# Minibinder design review: an ArnR1-like target

The target was the ArnR1-like winged helix-turn-helix domain-containing protein from Candidatus Woesearchaeota archaeon.

Target sequence: MKEAFKATILEFLLKKNCIGGAHTPLDRVKSCIELHSKQDKKEFEQALDELVKENWVISASKRTGKGTDTHLSLNPRTLNQISEYLRTH

Starting binder and first template: SSPYDRQLEMALGVFSEETRRRLMREFRRLGRRIGDPERLAREMRRVVEEQLEREVVIDEDTEFDKERYLDSLDAVFEDYARELLQ

All structures and binding effects described here were computed rather than measured.

## Trial 1: E to Y at position 63

In a binder loop, E63 paired backbones with target H23, packed against H23 and H71, and formed a salt bridge with K62. The binder bearing Y was predicted to stick about as well as the template, which was retained. The ring reached target P25, perhaps offsetting the lost salt bridge.

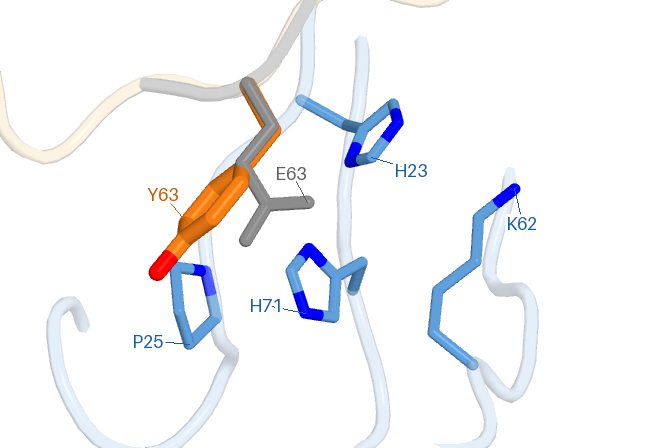
E to Y at position 63, with the old side chain gray, the new one orange, and target H23, P25, K62 and H71 blue. These views use one predicted model apiece and draw its polar contacts as dashes; the text follows the consensus of the predictions, so the two can differ.

## Trial 2: G to T at position 13

The backbone of loop residue G13 hydrogen-bonded to target N17. With T, the predicted outcome was a decline in binding. New hydrogen bonds to N17 did not explain this; a branched residue may have strained the loop.

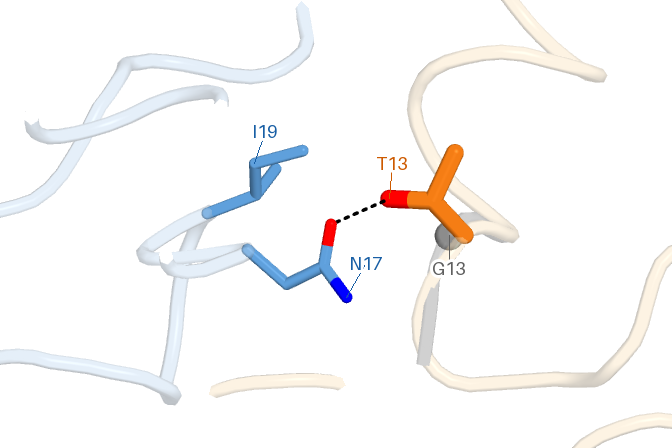
G to T at position 13, beside target N17 and I19.

## Trial 3: Q to V at position 7, D to E at position 79

Q7, in helix 1, hydrogen-bonded to the target backbone at R77, L79 and N80, while D79, in helix 4, formed a salt bridge with R77. For this variant, predicted binding strength shrank greatly. Those bonds vanished, although V7 touched target L79 and N80. Either change could have been responsible.

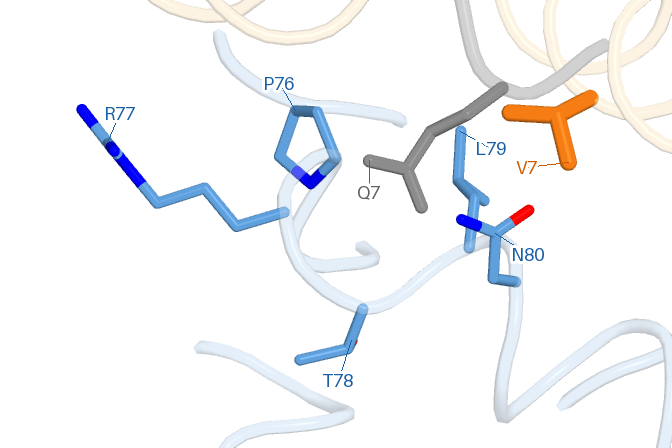
Q to V at position 7, beside target P76 through N80.

## Trial 4: T to E at position 62

Loop residue T62 rested on target A22. Following the change, the binder was expected to bind less tightly. E62 lay against target K16 and C18 instead, suggesting that compact threonine fitted better.

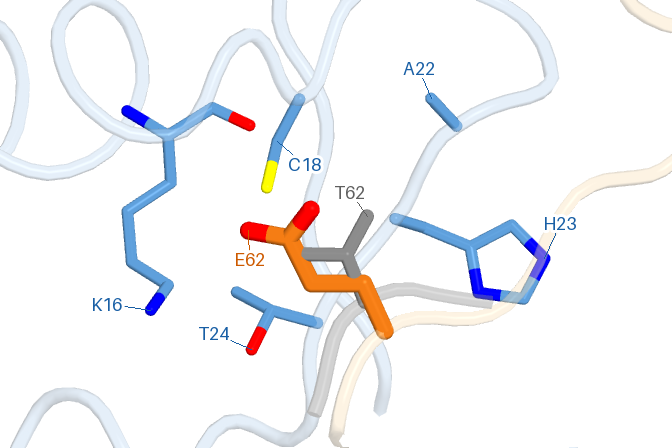
T to E at position 62, with target K16, C18, A22, H23 and T24.

## Trial 5: D to H at position 65

Loop residue D65 paired backbones with target G21. The H variant was modelled as neither stronger nor weaker and was not kept. The backbone bond survived, which may have mattered more than binder E63 losing its salt bridge.

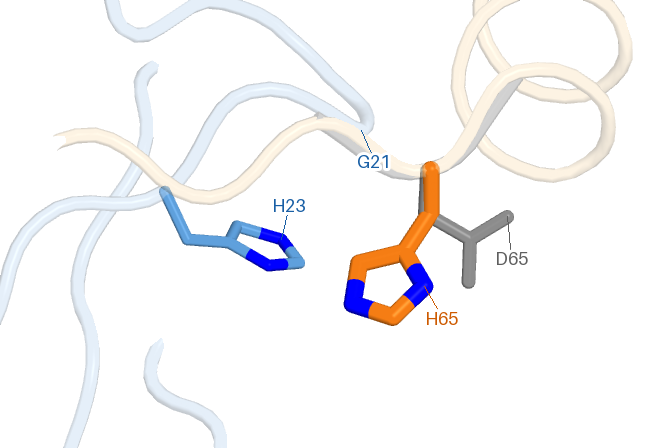
D to H at position 65, near target G21 and H23.

## Trial 6: Q to M at position 7, V to Y at position 14

Q7 bonded to the target backbone, while loop residue V14 only grazed target N17. The binder bearing both changes was predicted to stick far worse than the template. It could not be placed reliably. Losing the glutamine amide was a plausible cause, but so was the bulk of Y14.

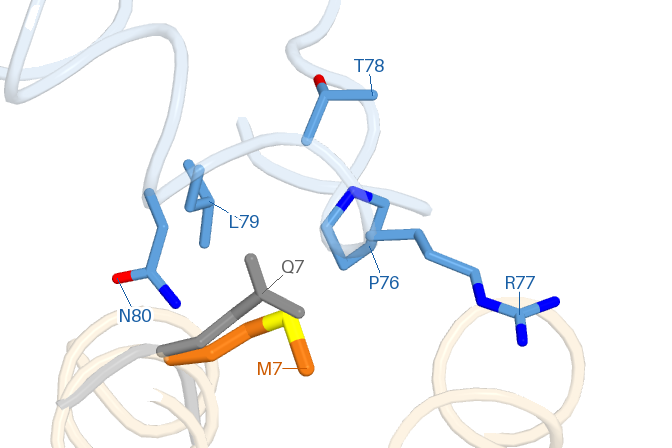
Q to M at position 7, with target P76 through N80.

## Trial 7: D to L at position 65

D65 held target G21 through its backbone. With L, the computed outcome was a steep decline in binding. No trustworthy arrangement emerged. Since histidine was tolerated, this position probably needed polarity rather than negative charge.

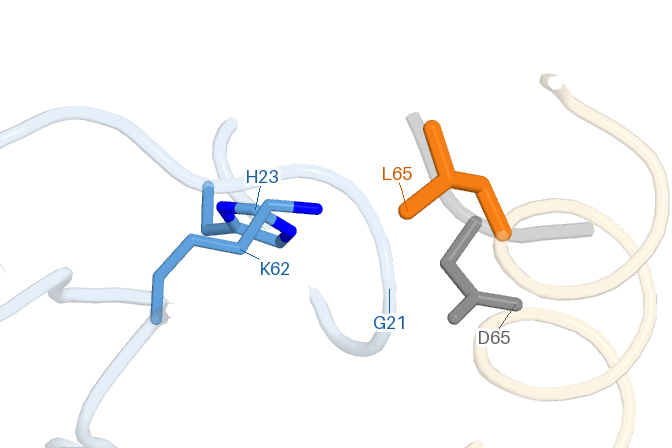
D to L at position 65, overlaid on the template's pose beside target G21, H23 and K62.

## Trial 8: V to A at position 14, E to R at position 63

V14 brushed target N17, and E63 engaged target H23, K62 and H71. Predicted binding strength persisted, and the template stood. R63 kept H23 and H71 and formed a salt bridge with target D69 instead of K62. A14 had no lasting contact, and binder G13 lost its bond to N17, so gains and losses may have cancelled.

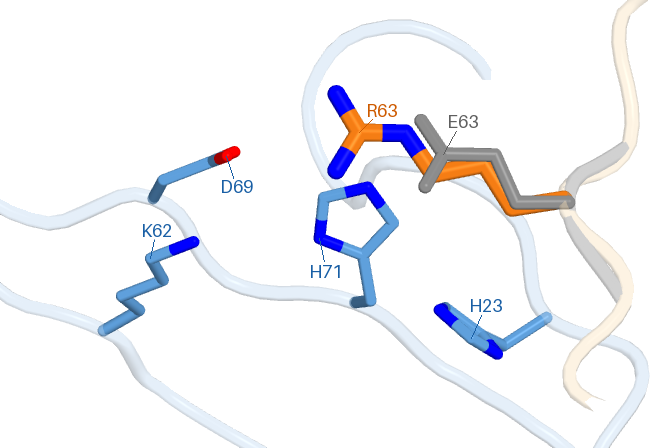
E to R at position 63, among target H23, K62, D69 and H71.

## Trial 9: V to T at position 76

V76, in helix 4, sat against target P76 and R77. Following the change, the binder was expected to hold less tightly. T76 scarcely reached either residue. Threonine resembles valine in shape, so its hydroxyl probably suited this nonpolar contact poorly.

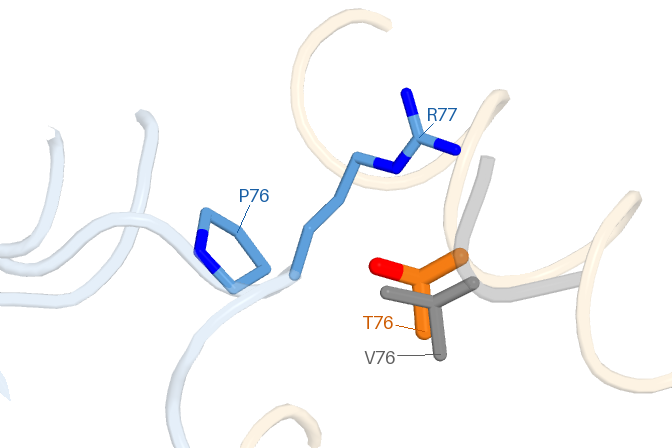
V to T at position 76, beside target P76 and R77.

## Trial 10: M to Q at position 10

M10, in helix 1, lay across target L79, N80 and S83. The Q variant was the weaker binder in the prediction. It kept L79 and hydrogen-bonded to S83, apparently a poor exchange for methionine's hydrophobic packing.

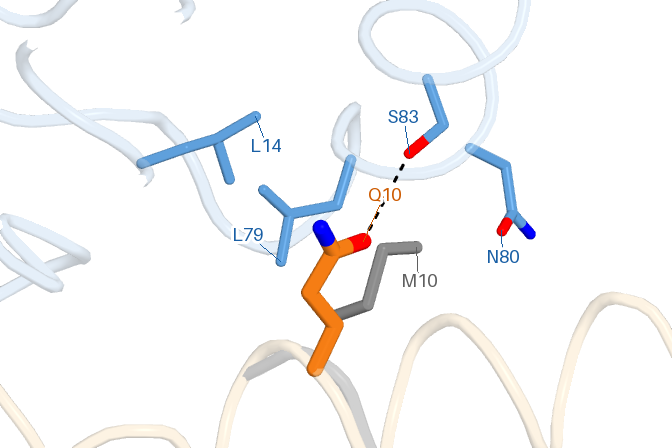
M to Q at position 10, with target L14, L79, N80 and S83.

## Trial 11: M to A at position 10

M10 covered the same target patch. The binder bearing A was predicted to stick worse than the template. A10 only skimmed target I19 and L79, suggesting that the position needed reach as well as nonpolar character.

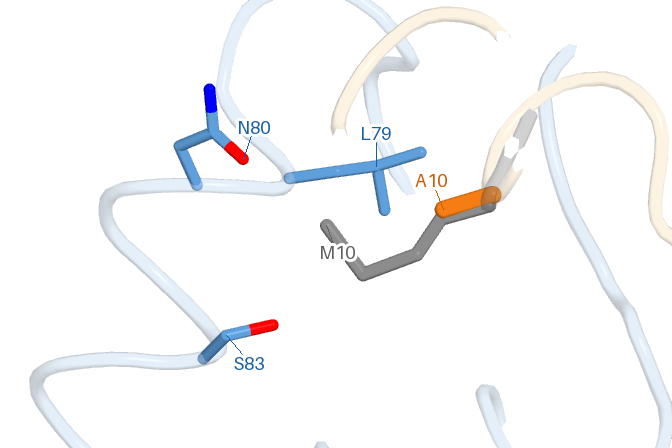
M to A at position 10, facing target L79, N80 and S83.

## Trial 12: R to M at position 68

R68, in helix 4, leaned on target G21. With M, the predicted outcome was an improvement in binding, and this variant became the template. M68 covered both G20 and G21 of the target. Glycines leave the backbone exposed, and a flexible, uncharged side chain may have settled on it more easily.

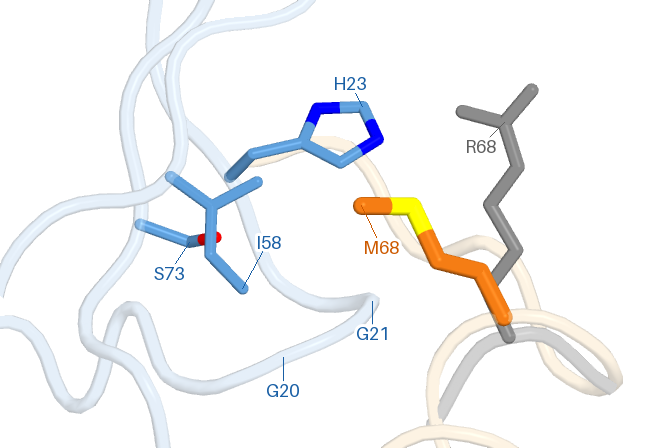
R to M at position 68, with target G20, G21, H23, I58 and S73.

## Trial 13: E to Y at position 63

In this template, E63 paired backbones with target H23 and touched H71, without the K62 salt bridge. For the Y variant, predicted binding strength grew, and the change was carried forward. Y63 kept the backbone bond and spread over target H23, P25, T64 and H71. Unlike in trial 1, it reached T64 and had no salt bridge to sacrifice, which may explain the difference.

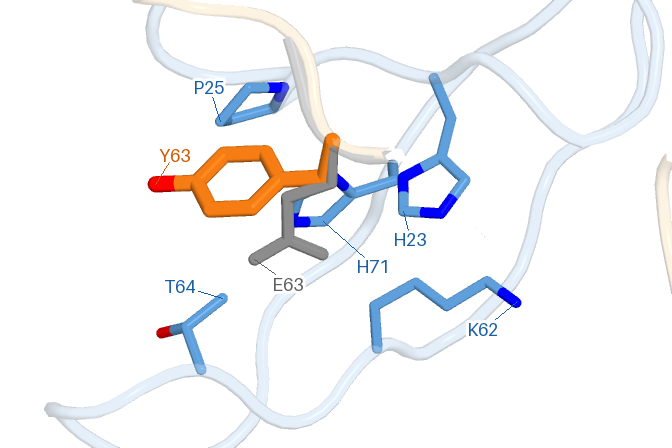
E to Y at position 63, among target H23, P25, K62, T64 and H71.

## Trial 14: S to E at position 72

S72, in helix 4, touched target P76. Following the change, the binder was expected to bind about as tightly as the template, which stayed. E72 also reached target G20 and I58. Possibly offsetting this, binder F64 left target G21, and binder R82 approached the likewise positive target R77.

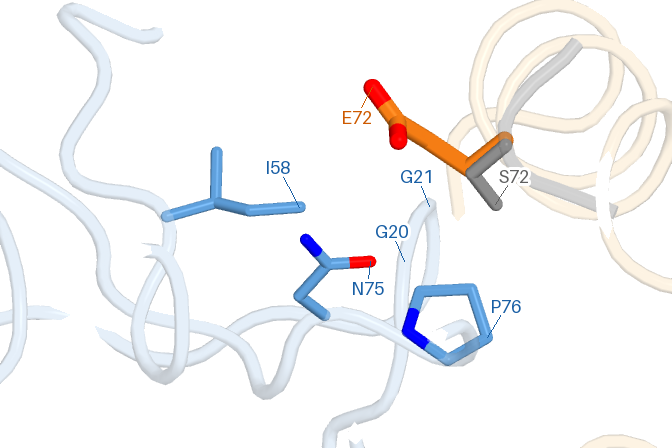
S to E at position 72, near target G20, G21, I58, N75 and P76.

## Trial 15: Y to F at position 69, S to E at position 72

In helix 4, Y69 contacted target G21 and S72 contacted target P76. The double variant was modelled as the stronger binder and became the template. F69 stayed on G21, and E72 again met target G20, I58 and P76, without the side effects seen in trial 14. Removing the tyrosine hydroxyl apparently made the difference, though F69 was never tried without E72.

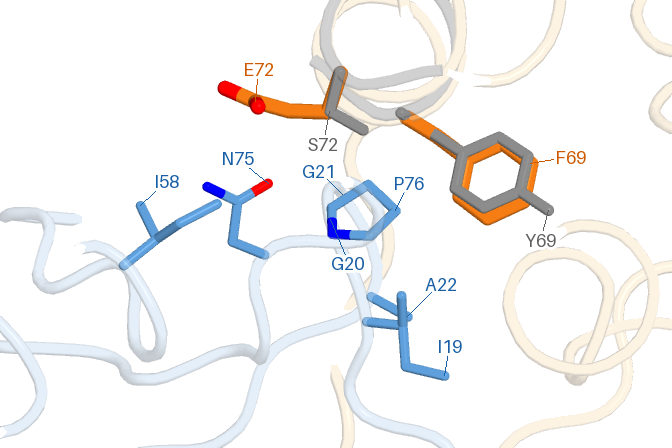
Y to F at position 69 and S to E at position 72, with target I19 through A22, I58, N75 and P76.

## Trial 16: A to Y at position 11

A11, in helix 1, made only glancing contact with target I19, P76 and L79. The binder bearing Y was predicted to stick far worse than the template. Y11 pressed against I19 and P76, while binder Q7 lost its hold on target R77 and the N80 backbone. The ring probably crowded a tight space.

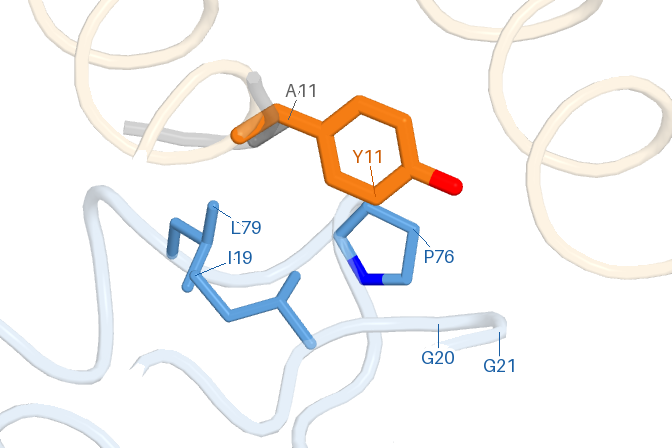
A to Y at position 11, among target I19, G20, G21, P76 and L79.

## The final design and what the predictions favored

The best design came from trial 15 and carried Y63, M68, F69 and E72. It was predicted to bind far better than the starting binder.

Final sequence: SSPYDRQLEMALGVFSEETRRRLMREFRRLGRRIGDPERLAREMRRVVEEQLEREVVIDEDTYFDKEMFLDELDAVFEDYARELLQ

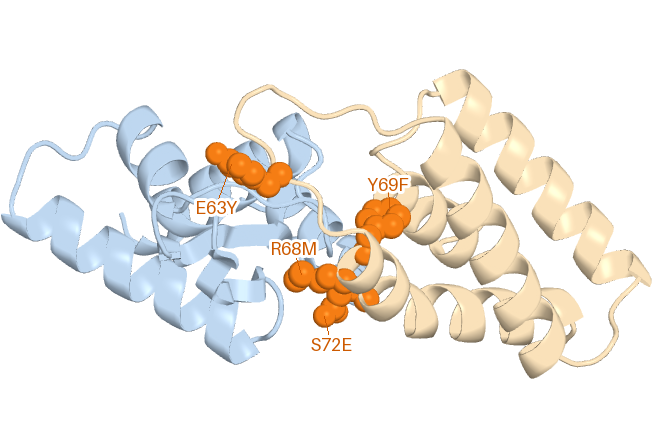
The final complex, with the target pale blue, the binder pale orange and the changed side chains as orange spheres.

Along target G20 to P25, the predictions favored backbone pairing from binder positions 63 and 65, with a polar side chain at 65 and, alongside M68, an aromatic ring at 63. They preferred compact T at 62, flexible nonpolar M at 68, and F at 69 together with E at 72. Binder D59 and D61 formed salt bridges with target K16 and R28 but were never varied.

Around target P76 to N80, they favored a long hydrophobic side chain at binder position 10, a small one at 11 and a nonpolar one at 76. The hydrogen-bonding Q7 also looked worth keeping, although it was never changed alone.

The predictions argued against bulk at 11, leucine at 65, glutamate at 62, threonine in place of G13, a shortened side chain at 10, and polar replacements at 10 or 76.